Mutants of a minibinder against PqqA binding protein

The target was the PqqA binding protein from Gammaproteobacteria.

Target sequence: MIENHHIINIAPLHRFQWEEAQQCFVILYPEGMVQLNPTAGEILRRCDGQRCVTDIVRDLQNTFPEGGNAIAADVSDFLEAAQEHGWISIK

Starting binder sequence: NNMSLKSVFKIKGESDVTPEQKEELKEFARGFADGVEELINEAEEESEEDKENKKTIRIGIKKLRKMADDPNVPVMKIIASMRFIQSYLQ

Every structure and effect on binding below was computed rather than measured, and is at best a reasonable guess.

Y88Q was predicted to weaken binding relative to the starting design, the first parent sequence. Tyr88, in the binder's fourth helix, lay against target Arg15, and glutamine kept that contact. An aromatic ring probably offers the arginine a broader surface than a flexible amide does.

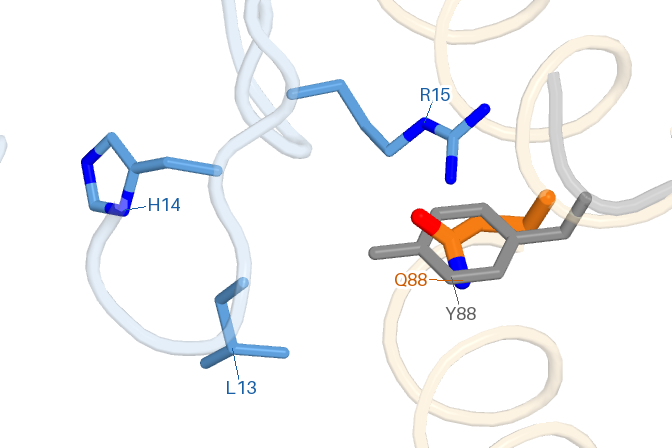
Y88Q near target Leu13, His14 and Arg15, with the old side chain in gray, the new one in orange and target residues in blue. Each close-up shows one of several predicted models, with close polar atoms joined by dashes; the discussion ignores those that don't recur across predictions.

The double mutant A80P/R83P ranked far worse. In the parent sequence, Ala80 sat against target Gly32 and Met33, while Arg83 touched target Leu28 and formed a salt bridge with Glu19. The mutant could not be placed reliably on the target. Proline lacks the backbone NH needed for helical hydrogen bonding, so the mutations may have distorted helix 4 as well as removing the charge pair.

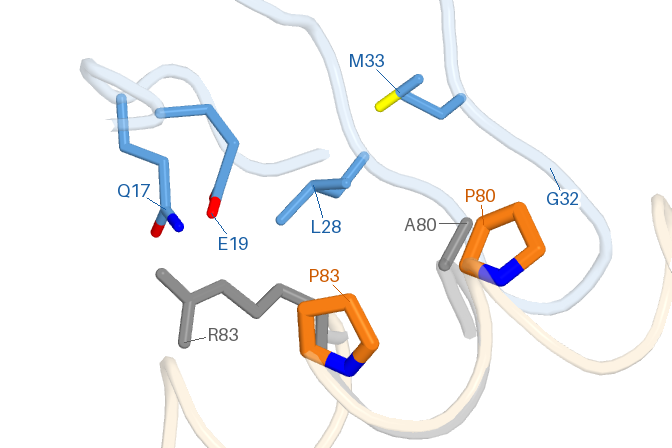
A80P/R83P with target Glu19, Leu28, Gly32 and Met33.

With T56S, predicted affinity rose, and this mutant became the parent sequence. Thr56 in helix 3 had rested on target Leu13, which the smaller serine only grazed. Reduced contact does not itself explain the gain, although losing a methyl group may have let neighboring residues settle more comfortably.

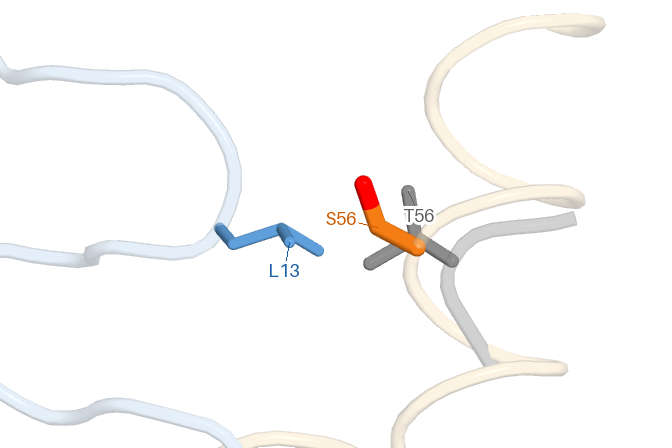
T56S beside target Leu13.

R83E was expected to reduce affinity sharply. Glutamate still reached target Leu28, but the salt bridge to target Glu19 gave way to a close approach between negative charges. Exchanging attraction for repulsion was the likely cause.

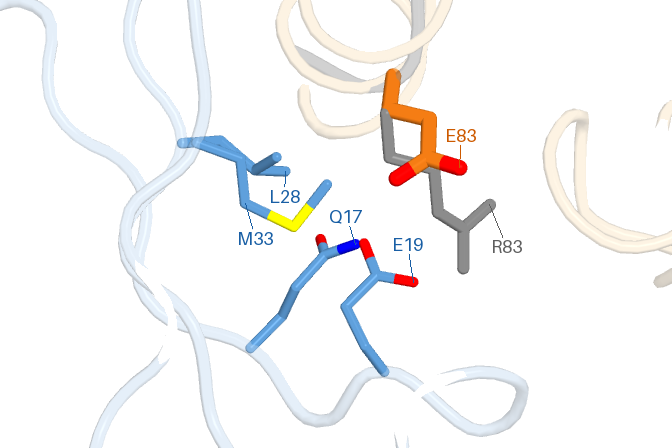
R83E with target Gln17, Glu19, Leu28 and Met33.

The G60W mutant was expected to be a much weaker binder. Gly60 in helix 3 lay just within reach of target Pro30, and with tryptophan there no dependable binding mode emerged. The helix probably passed too close to the target to accommodate an indole ring.

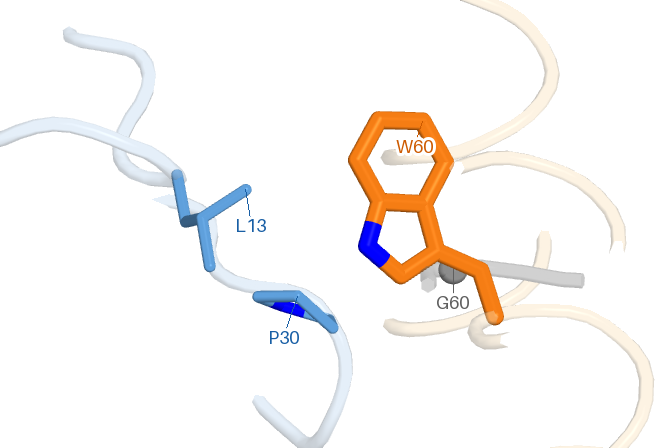
G60W with target Leu13 and Pro30.

A80L ranked worse than the parent sequence. Leucine met target Gly32 and Met33 just as alanine had, but binder Lys63 lost its packing against target Glu31. The extra bulk may have nudged the binder away from a closely fitting patch.

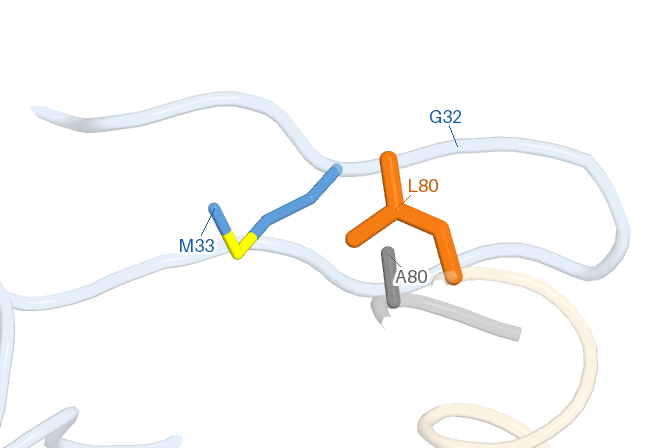
A80L beside target Gly32 and Met33.

K62S left predicted affinity essentially unchanged and was not kept. Neither lysine nor serine at this helix 3 position made a lasting contact with the target, consistent with a site that contributed little to the interface.

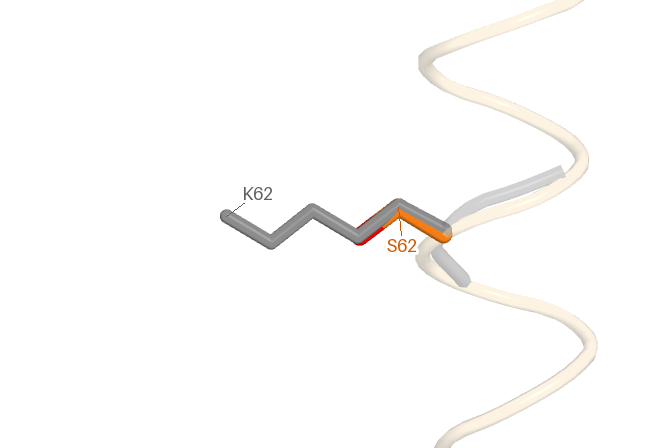
K62S, with no target residue near enough to be drawn.

For G60A/S87A, predicted affinity fell steeply. Ala60 now pressed against target Pro30, which glycine had only brushed. Ala87 in helix 4 stayed in contact with target Arg15 but lost the hydrogen bonds that Ser87 had made to it, including the one involving backbone. Either crowding at position 60 or the loss of polar contacts could have been responsible, and this mutant did not separate them.

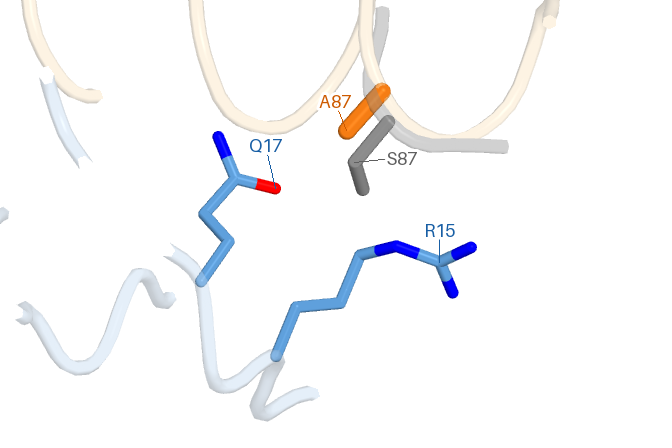
The S87A mutation with target Arg15 and Gln17.

F84E was predicted to weaken binding greatly. In the parent sequence, Phe84 projected from helix 4 into a patch formed by target Leu13, Arg15, Leu28, Tyr29 and Pro30. The mutant had no well-defined position on the target. Glutamate is costly to strip of water and was presumably a poor substitute for a ring on this largely nonpolar surface.

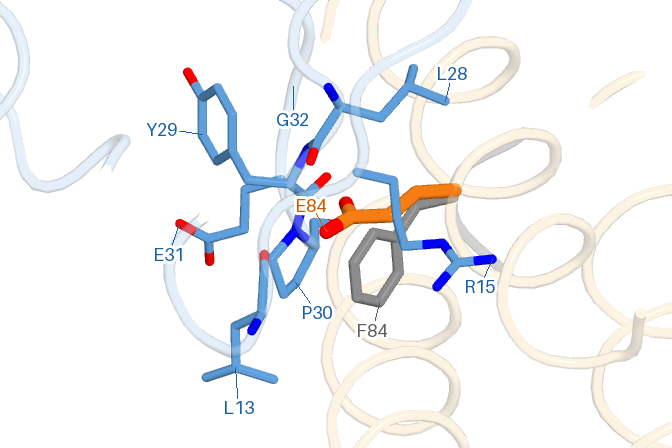
F84E laid onto the earlier design's pose, with target Leu13, Arg15, Leu28, Tyr29 and Pro30.

F84V/S87G ranked far below the parent sequence, and its modelled complex was too uncertain to interpret. Valine was probably too short to cover the patch that Phe84 had occupied, and glycine removed the serine hydroxyl beside target Arg15. Both replacements are also relatively poor helix formers. Their separate contributions remained unknown.

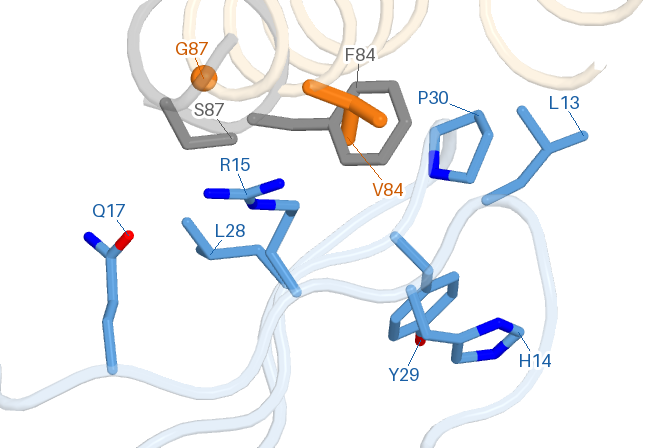
F84V/S87G with target Leu13, Arg15, Leu28, Tyr29 and Pro30.

R83N/S87K was expected to reduce affinity substantially, and no reliable arrangement of the complex was found. Neutral asparagine could not reproduce the salt bridge from Arg83 to target Glu19. Lysine would have put a long, positive side chain next to target Arg15, where serine had hydrogen bonded. Either change might have been enough.

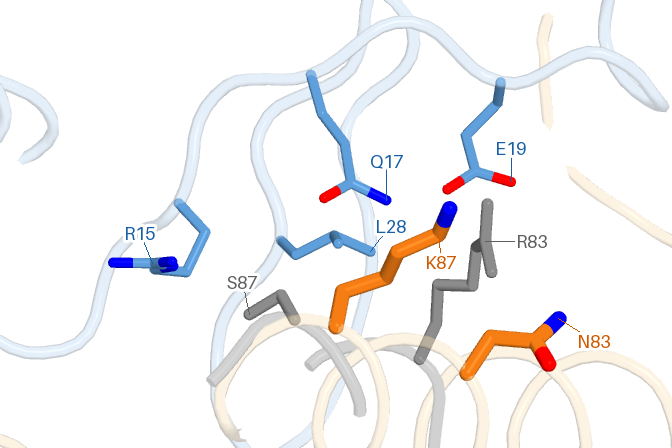
R83N/S87K laid onto the earlier design's pose, with target Arg15, Gln17, Glu19 and Leu28.

The K77E/F84Q mutant was expected to be a far weaker binder, and its placement was uncertain. Lys77 in helix 4 had been at the edge of contact with target Glu31, so glutamate there may have introduced repulsion. Glutamine meanwhile replaced the Phe84 ring with a polar group. The result echoed F84E, but could not be assigned to position 84 alone.

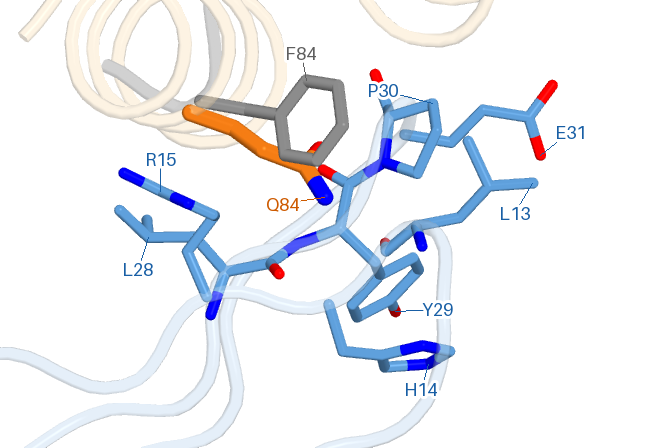
The F84Q mutation laid onto the earlier design's pose, with target Leu13, Arg15, Leu28, Tyr29 and Pro30.

With A80S, predicted affinity fell. Serine retained alanine's contact with target Gly32 but lost the one with Met33. Together with A80L, this suggested that the position suited a side chain that was both small and nonpolar.

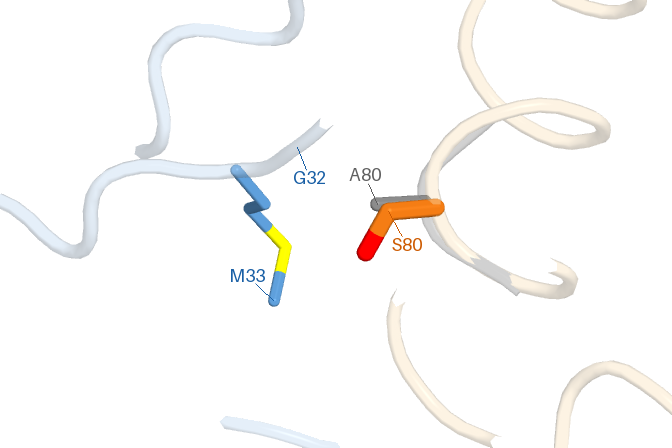
A80S beside target Gly32 and Met33.

F84L was predicted to weaken binding severely. Although leucine preserved hydrophobic character, the mutant yielded no trustworthy bound structure. Hydrophobicity alone therefore seemed insufficient: the patch around target Leu13, Leu28 and Tyr29 apparently favored the size and flat shape of phenylalanine.

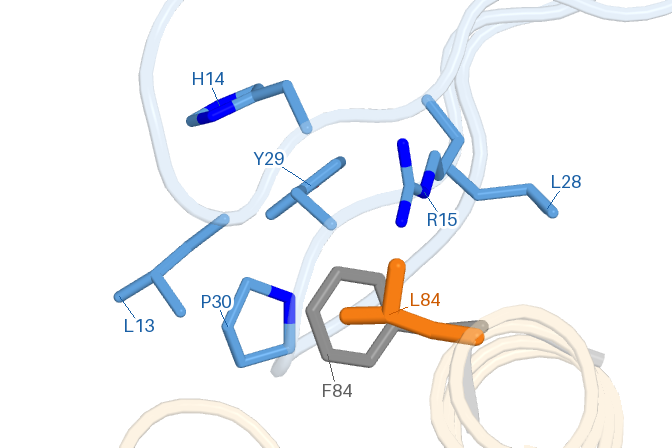
F84L with target Leu13, Arg15, Leu28, Tyr29 and Pro30.

M67I ranked about level with the parent sequence and was not carried forward. Isoleucine in helix 3 leaned on target Glu31 as methionine had, and binder Lys77 came into fuller contact with the same glutamate. Position 67 appeared to tolerate either hydrophobic shape.

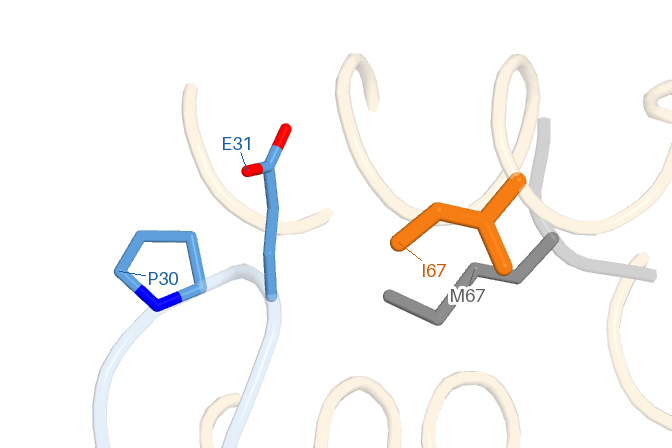
M67I with target Pro30 and Glu31.

R83K was expected to enhance affinity, and it joined T56S in the parent sequence. Lysine preserved the packing against target Glu19 and Leu28 and the salt bridge to Glu19. Set beside R83E, this supported a preference for positive charge, though the contacts did not reveal why lysine ranked above arginine.

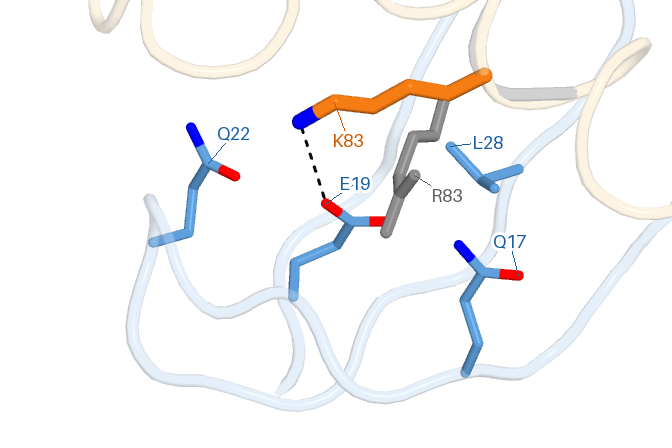
R83K with target Gln17, Glu19, Gln22 and Leu28.

S87D ranked far worse than this updated parent sequence. Aspartate still touched target Arg15, but the serine's hydrogen bonds disappeared, as did the contact between binder Phe84 and Arg15. Lys12, in a binder loop, gained packing with target Ala21 and a backbone hydrogen bond with Gln22, which evidently did not compensate. An acid beside an arginine might look favorable, yet no salt bridge formed. Hydrogen-bond geometry seemed to matter more here than opposite charge.

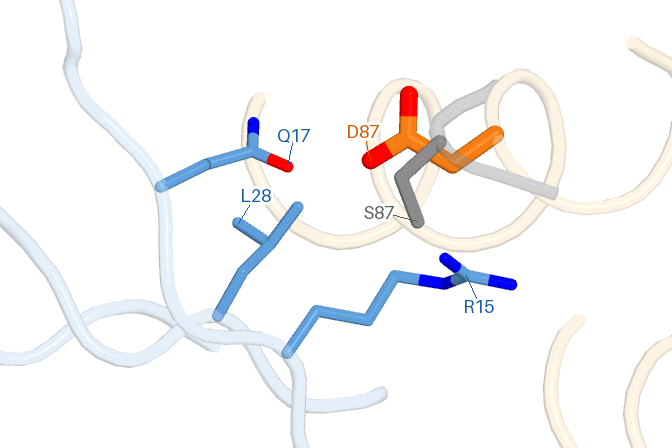
S87D with target Arg15, Gln17 and Leu28.

L25I/K77R was predicted to strengthen binding, and both mutations were kept. Whereas Lys77 had scarcely reached target Glu31, Arg77 lay against it and hydrogen bonded to its backbone, an interaction suited to arginine's long reach and guanidinium donors. Binder Lys12 also gained contact with target Ala21. Position 25 in helix 2 had no persistent target contact before or after. K77R was thus the more obvious explanation, but an indirect contribution from L25I could not be excluded.

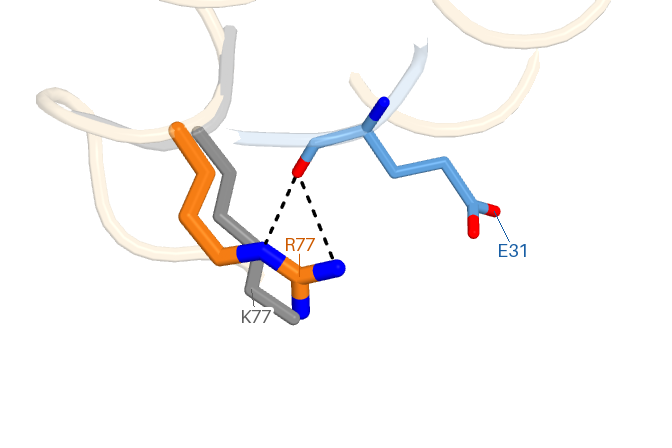
The K77R mutation beside target Glu31.

The best design overall was L25I/T56S/K77R/R83K. It ranked far better than the starting design, and its interface was predicted with confidence.

Final binder sequence: NNMSLKSVFKIKGESDVTPEQKEEIKEFARGFADGVEELINEAEEESEEDKENKKSIRIGIKKLRKMADDPNVPVMRIIASMKFIQSYLQ

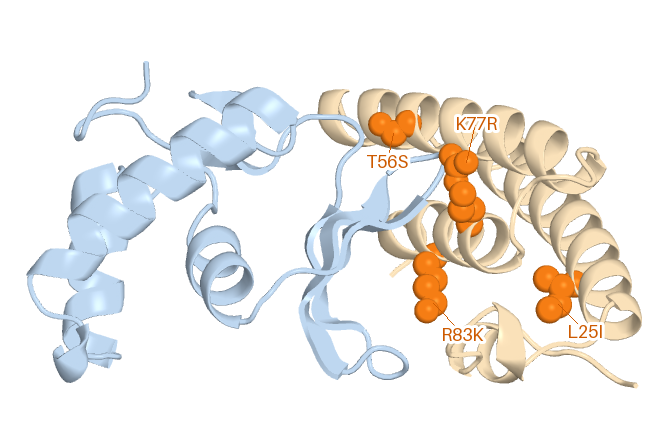
The whole final complex, with the target in pale blue, the binder in pale orange and the side chains of L25I/T56S/K77R/R83K as orange spheres.

For this target, the predictions favored an interface carried mainly by binder helix 4. At its center was the aromatic ring of Phe84, covering target Leu13, Arg15, Leu28, Tyr29 and Pro30. Around it, they favored a small nonpolar Ala80 against target Gly32 and Met33, a positive residue at 83 (preferably lysine) opposite target Glu19, and a hydrogen-bonding Ser87 and aromatic Tyr88 at target Arg15. Arg77, tested only alongside Ile25, added a hydrogen bond to the backbone of target Glu31.

On helix 3, serine was preferred to threonine at 56, while positions 62 and 67 tolerated the substitutions tried. Binder Ile59 against target Leu13, the Lys63 salt bridge to target Glu31 and the Ser81 hydrogen bond to the backbone of target Pro30 were present in both the starting and final designs, but were never tested by mutation. The predictions argued against replacing Phe84, even with leucine, against acidic residues at 83 or 87, and against a larger or polar residue at 80. They also disfavored bulk at Gly60 and, on the evidence of one double mutant, prolines within helix 4.